# A helical minibinder against a bacterial nucleoid-associated protein

Target sequence: MFNKLKQIKDLRNQAKTMQAQLAEIVVVGKGNGGKIMVTLDGNQVVQGVKVEEGQSTSEIENGFKNAMQDATKQLQREMAMKMKDLGGLEAFKEMLG

Starting binder: MKKIKELLKNVKEILRVAEKLADYEVKGADDGEELEKIIKEFLEIKERIKEVAEEAKEEIENQ

A model of the two together, with the target as the first chain:
């Protein structure tokens, strides 16, 4: 049916738009005093990991866990800040259609 | 930040469902029942996200 195909197209476009908007939200979490940095976006995708030289495998493993926790907290704070802005909630809802 | 966590969880879910919708169209599926089920799931999560976003704003404003 024509209306079903239009609905599918509209929903796919809404998802693409939401994904693109969320990808613009970027945070950097830190571990091991900044020797490990994790870049996380609003889609909760790890965009990058930076590791300074001279760390043992165990130090890197633990530091990555901490950097991810830090990045997750920063993402939560960034989302909270955007919701606190009066226009931020409306922009987010508009993104969803 | 309890509601913000819930918001992020639902965003992850709707993106997963969007992938199911894209996969369905590429395969040219014959099963309209499954397509309607996927569309319904997407729309339900979308409404939940809107609701949680309002709750998150209220949570933040009460700080």
């Amino acid at each position: 049916m024509f209306n079903k195909l239009k609905q599918i197209k509209d929903l796919r476009n809404q998802a693409k738009t939401m994904q693109a908007q969320l990808a613009e939200i970027v945070v950097v979490g830190k571990g091991n005093g900044g020797k490990i940095m994790v870049t996380l976006d609003g889609n909760q995708v790890v965009q990058g990991v930076k590791v300074e030289e001279g760390q043992s495998t165990s130090e890197i493993e633990n530091g990555f866990k901490n950097a991810m926790q830090d990045a997750t907290k920063q993402l939560q704070r960034e989302m909270a800040m955007k919701m606190k802005d009066l226009g931020g909630l409306e922009a987010f809802k508009e993104m969803l259609g | 930040m309890k509601k913000i966590k819930e918001l992020l969880k639902n965003v992850k879910e709707i993106l997963r469902v969007a992938e199911k919708l894209a996969d369905y169209e590429v395969k040219g599926a014959d099963d309209g029942e499954e397509l309607e089920k996927i569309i319904k799931e997407f729309l339900e999560i979308k409404e939940r996200i809107k609701e949680v976003a309002e709750e998150a704003k209220e949570e933040i404003e009460n700080q």

The site was largely helical. One stretch of the target offered nonpolar I8, L11, A15 and M18 beside charged K4 and R12; another ran from L75 to the C-terminus and included M79, M83, F92 and L96. The binder laid two helices across both.

All structures and binding changes here came from computational prediction, with no laboratory measurement. Each variant was compared with the reference, the best design up to that point. Mutations always refer to the binder.

## K5->F

K5, in the binder's first helix, lay against target Q76. With phenylalanine there, predicted binding was weaker, and the starting design remained the reference. No reliable binding arrangement emerged; a rigid aromatic ring may fit poorly beside this polar residue.

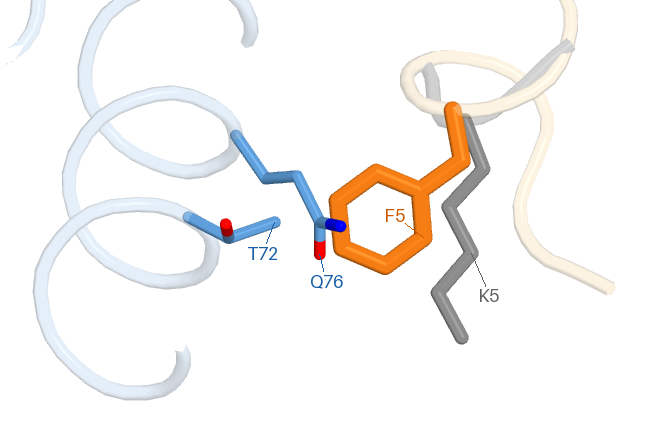
K5->F overlaid on the reference pose near target T72 and Q76, with the old side chain gray, the new one orange and target residues blue. In every panel, a dashed line is a polar contact in that particular model; some don't hold up in repeat predictions, and the text doesn't count them.

## K57->R

K57, in the second helix, touched target L89. Arginine raised computed binding and entered the reference. It hydrogen-bonded to the backbone of target M83 and packed against L86, while binder L7 also gained contact with M83. The longer side chain and its guanidinium group probably reached a backbone carbonyl more readily than lysine could.

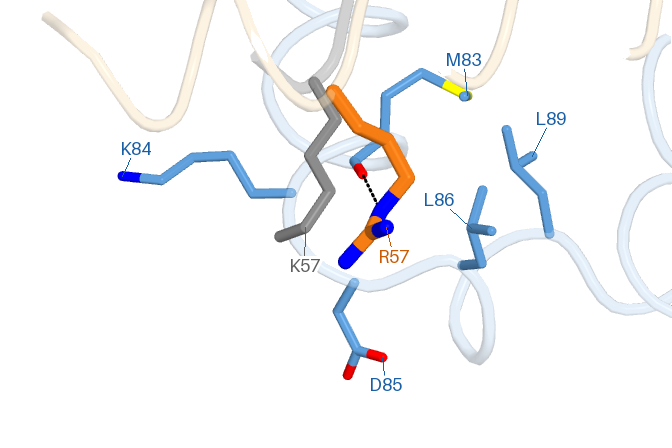
K57->R with target M83, K84, L86 and L89.

## I60->V

Near the end of the second helix, I60 rested on target A80 and K84. Shortening it to valine was predicted to be beneficial, and the mutation was kept. V60 retained both partners. Elsewhere, binder E25 gained packing with target R12 and binder A53 with target F92, while binder L7 and K46 lost target M83 and M95, respectively. The smaller residue may have let the helix settle differently.

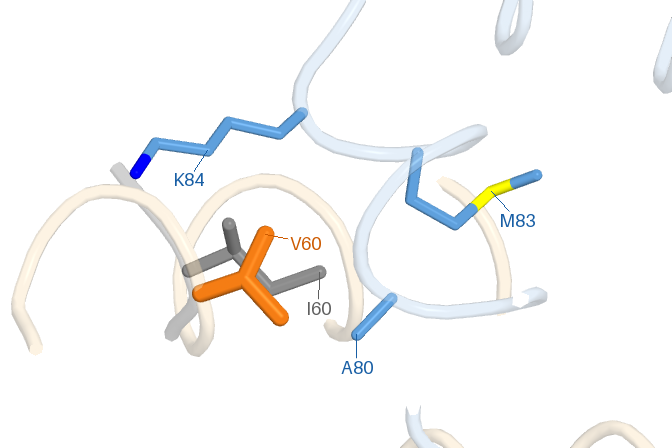
I60->V with target A80, M83 and K84.

## K5->I and A18->P

In the first helix, K5 contacted target Q76, and A18 grazed target R12 and A15. The pair was predicted to be neutral and was not adopted. I5 still met Q76, and P18 packed on A15. Binder L15 exchanged target A15 and M18 for N43, so gains and losses may have balanced.

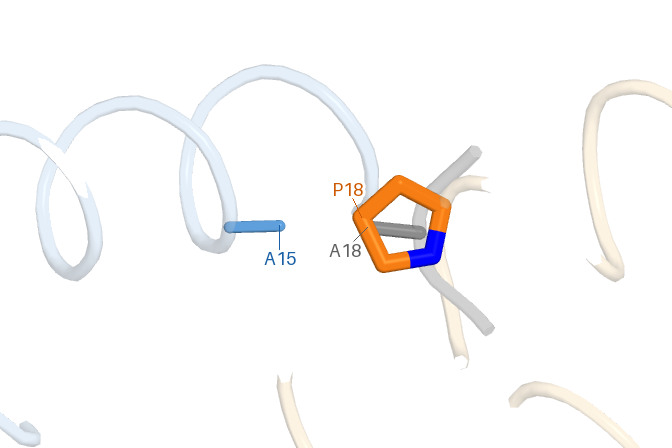
A18->P with target A15.

## F42->L

F42, in the second helix, covered target L11 and A15. Leucine made predicted binding much weaker and was rejected. The complex could no longer be modelled with confidence, suggesting that this nonpolar patch needed the ring's broad surface.

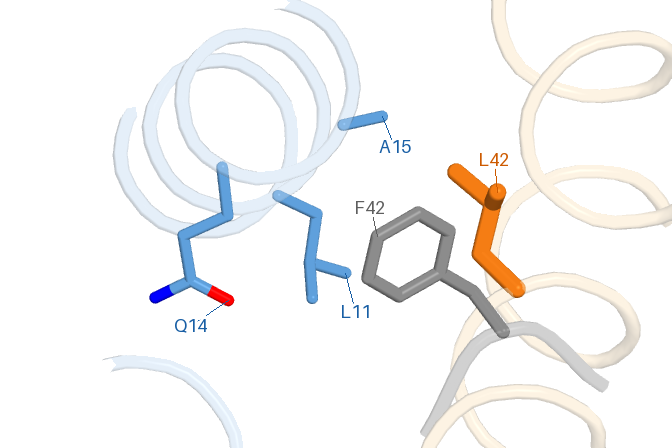
F42->L with target L11, Q14 and A15.

## L7->M and I39->L

L7, in the first helix, packed against target F92, and I39, in the second, against target Q7 and L11. Computed binding fell sharply, leaving the reference unchanged. The binder had shifted: M7 now met target Q76, M79 and M83, while L39 met F92 and L96. Side-chain shape apparently helped set the binder's position, although neither mutation could be blamed individually.

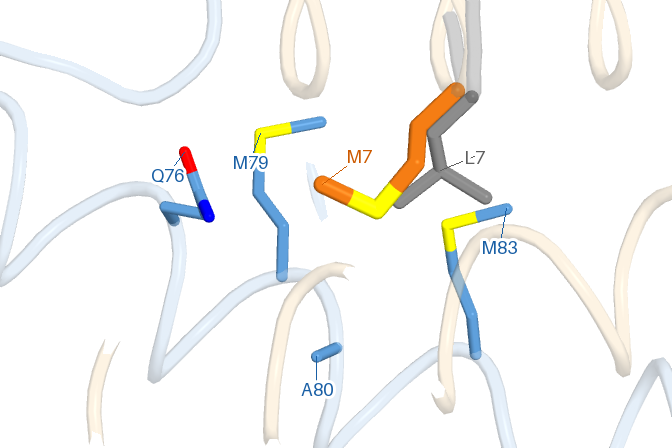
L7->M with target Q76, M79, A80 and M83, the old binder overlaid on the new pose.

## F42->L and A56->G

These second-helix mutations replaced F42, on target L11 and A15, and A56, which brushed target M83. Predicted binding was far weaker, with no dependable pose, and the pair was dropped. F42->L alone had produced a large loss, so the contribution of glycine, which generally destabilizes helices, remained unknown.

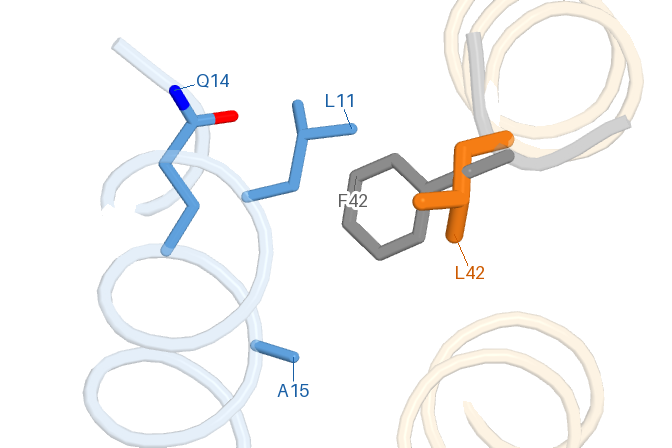
F42->L overlaid on the reference pose near target L11, Q14 and A15.

## K50->D and E61->M

In the second helix, K50 packed on target L96 and hydrogen-bonded to the backbone of G97, while E61 lightly touched target K84. The combination was predicted to be strongly deleterious and was discarded. The binder's placement became uncertain. Short, acidic aspartate would be a poor substitute for a lysine reaching toward the target's C-terminus, but E61->M may also have contributed.

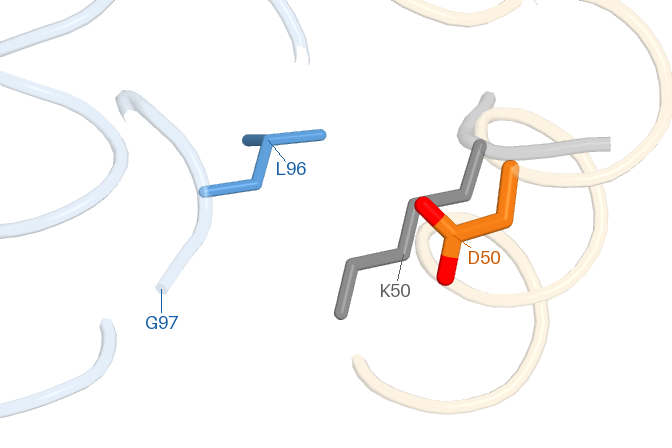
K50->D overlaid on the reference pose near target L96 and G97.

## M1->S and A22->P

The binder's N-terminal M1 lay on target R77 and A80, and A22, in the first helix, skimmed target R12. Computed binding stayed about level, so the reference stood. S1 only grazed target Q76, and P22 grazed I8 and R12. Binder E25 lost its salt bridge to R12, but binder L21 gained a backbone hydrogen bond with it, perhaps in compensation.

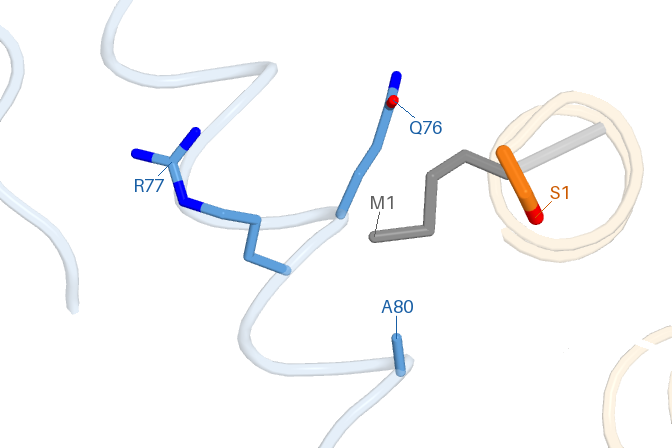
M1->S with target Q76, R77 and A80.

## K46->Y

K46, in the second helix, hydrogen-bonded to target Q14 and the backbone of L96, and also packed against L96. With tyrosine, computed binding went down steeply, and lysine was retained. No convincing complex was obtained. A stiff ring probably could not reproduce the flexible amine's link between the two stretches of the target.

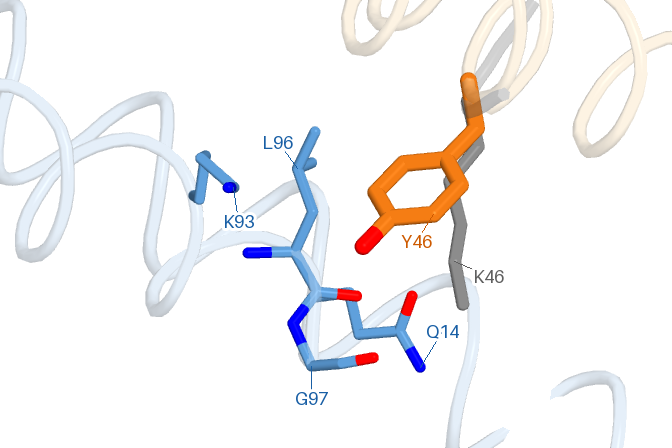
K46->Y overlaid on the reference pose near target Q14, K93, L96 and G97.

## A22->I

A22 had only marginal contact with target R12. Isoleucine was predicted to be deleterious and was not kept. I22 packed against R12, while binder I39 lost target Q7. These small changes did not clearly explain the result.

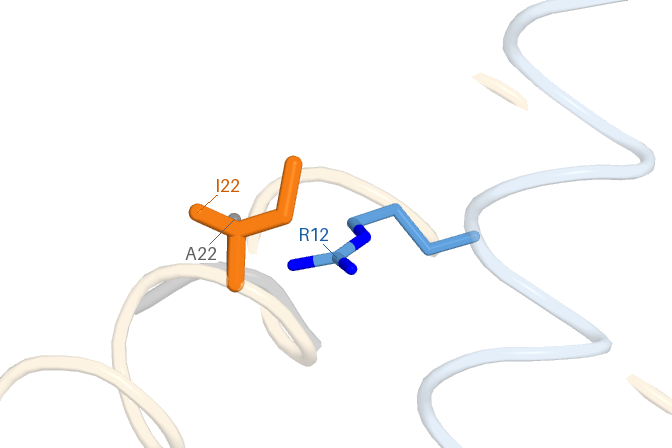
A22->I with target R12.

## I4->F and K50->Q

I4, in the first helix, nestled against target Q76, M79 and A80; K50 engaged target L96 and G97. Predicted binding became much weaker, and the reference was kept. Without a trustworthy pose, the cause was uncertain: phenylalanine may have crowded the target helix, or glutamine may have lacked lysine's reach and charge.

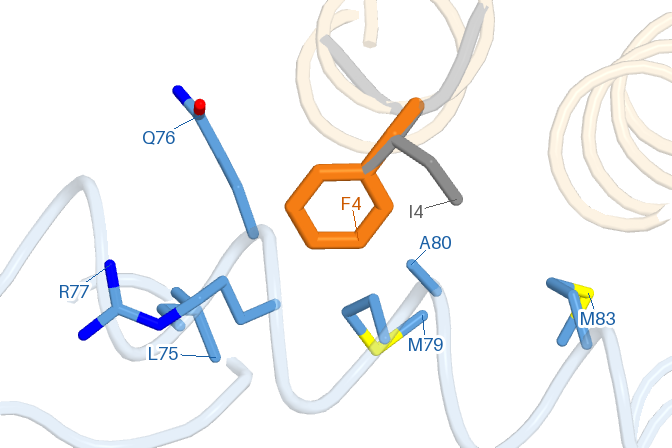
I4->F overlaid on the reference pose near target Q76, M79 and A80.

## I14->L

I14, in the first helix, packed against target M18. Predicted binding was stronger with leucine, and this variant became the reference. L14 had the same partner, so the contacts offered no explanation. Leucine's greater helix propensity or different branching may have helped.

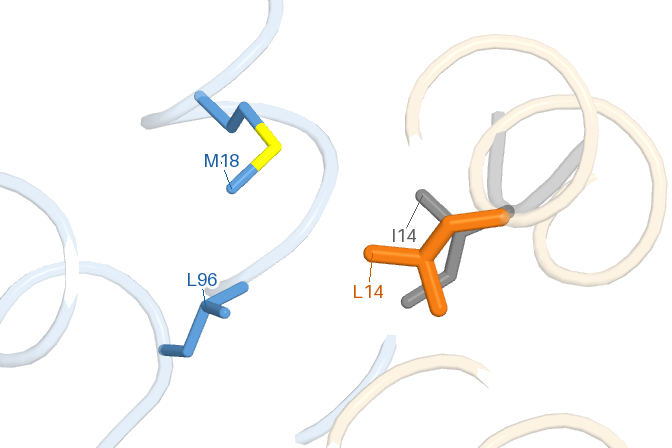
I14->L with target M18 and L96.

## V11->M and L35->V

V11, in the first helix, touched target M18 and L22, and L35, in the second, touched target I8. Computed binding went up, and both mutations were carried forward. M11 kept its partners and added target F92, while V35 met target K4 as well as I8. Binder L7 regained target M83, and binder E36 gained packing with target K4. Methionine plausibly joined neighboring nonpolar patches, though the two mutations were never assessed separately.

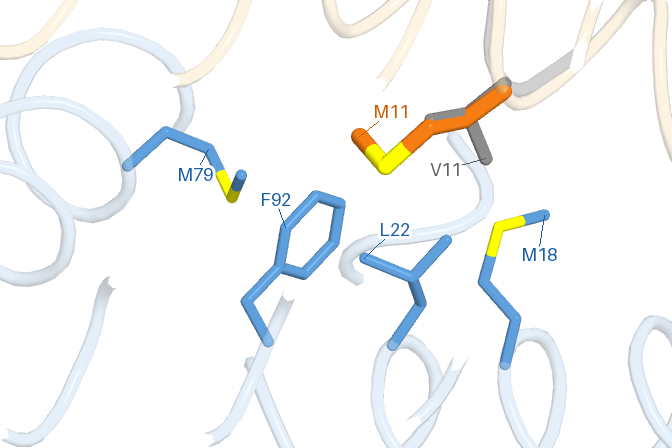
V11->M with target M18, L22, M79 and F92.

## E36->D

E36, in the second helix, packed against target K4 and formed a salt bridge with it. Aspartate was predicted to be neutral, and glutamate stayed. D36 lost the packing but preserved the salt bridge, suggesting that either acid could serve. Binder E54 also came near the like-charged target E90.

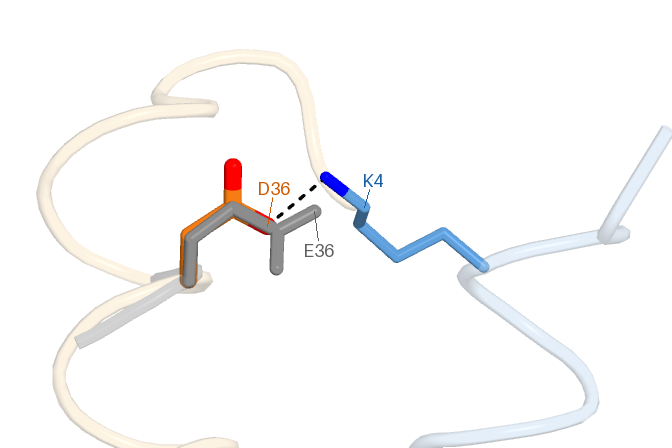
E36->D with target K4.

## K20->R

K20, in the first helix, had no persistent contact with the target. Arginine left computed binding essentially unchanged and was not adopted. It found no steady partner either, consistent with a position outside the interface.

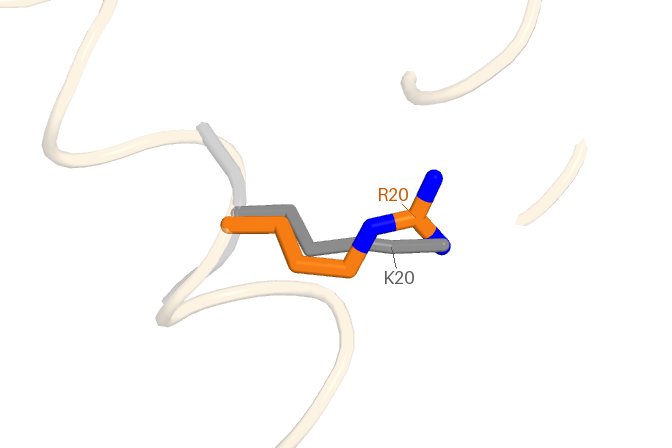
K20->R, with no target residue close enough to show.

## N10->L

N10, also in the first helix, made no lasting target contact. Predicted binding was about the same with leucine, so the reference remained. L10 did not engage the target, and its nonpolar surface presumably had nothing there to cover.

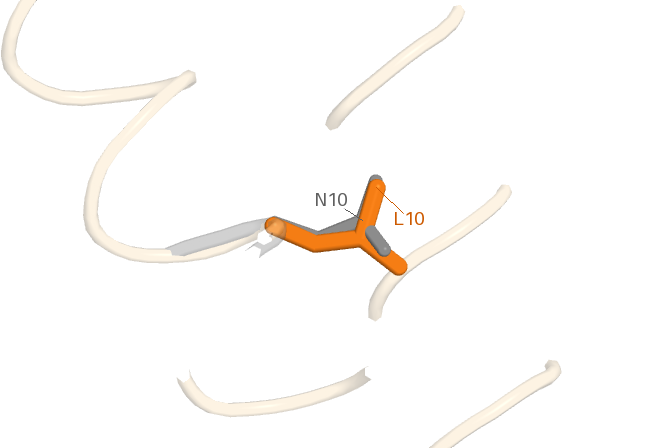
N10->L, with no target residue in range.

## The resulting design

The best design combined V11->M, I14->L, L35->V, K57->R and I60->V. Its interface was modelled with confidence, and its predicted binding was far stronger than at the start.

Final binder: MKKIKELLKNMKELLRVAEKLADYEVKGADDGEEVEKIIKEFLEIKERIKEVAEEAREEVENQ

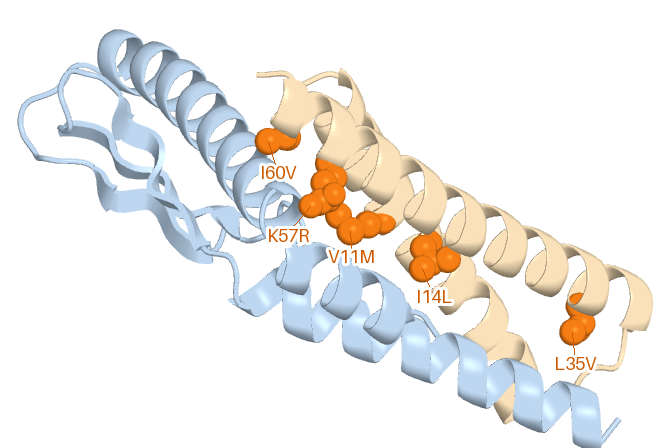
The final complex, with the target pale blue, the binder pale orange and the mutated side chains as orange spheres.

## What the target favors

The predictions favored a closely fitted nonpolar core. Binder F42 covered target L11 and A15; M11 and L14 met target M18; and L7, M11, I49 and A53 gathered around target F92. Aliphatic I4, L8, L21, V35 and I39 extended this surface. Leucine was preferred to isoleucine at binder position 14, and valine to isoleucine at 60.

Around the core, the models favored long basic side chains: binder K46 between target Q14 and L96, K50 by target G97, and R57, which finally lay against target M83, L86 and L89. Acidic binder residues 25, 36 and 54 paired with target R12, K4 and K93, and either acid sufficed at 36. The mutations tried at binder positions 10 and 20 made little difference.

The predictions argued against leucine at binder position 42, aromatic replacements at 5 and 46, and isoleucine at 22. They also disfavored the paired mutations involving L7, I39, I4 or K50, although the individual contributions remained unresolved.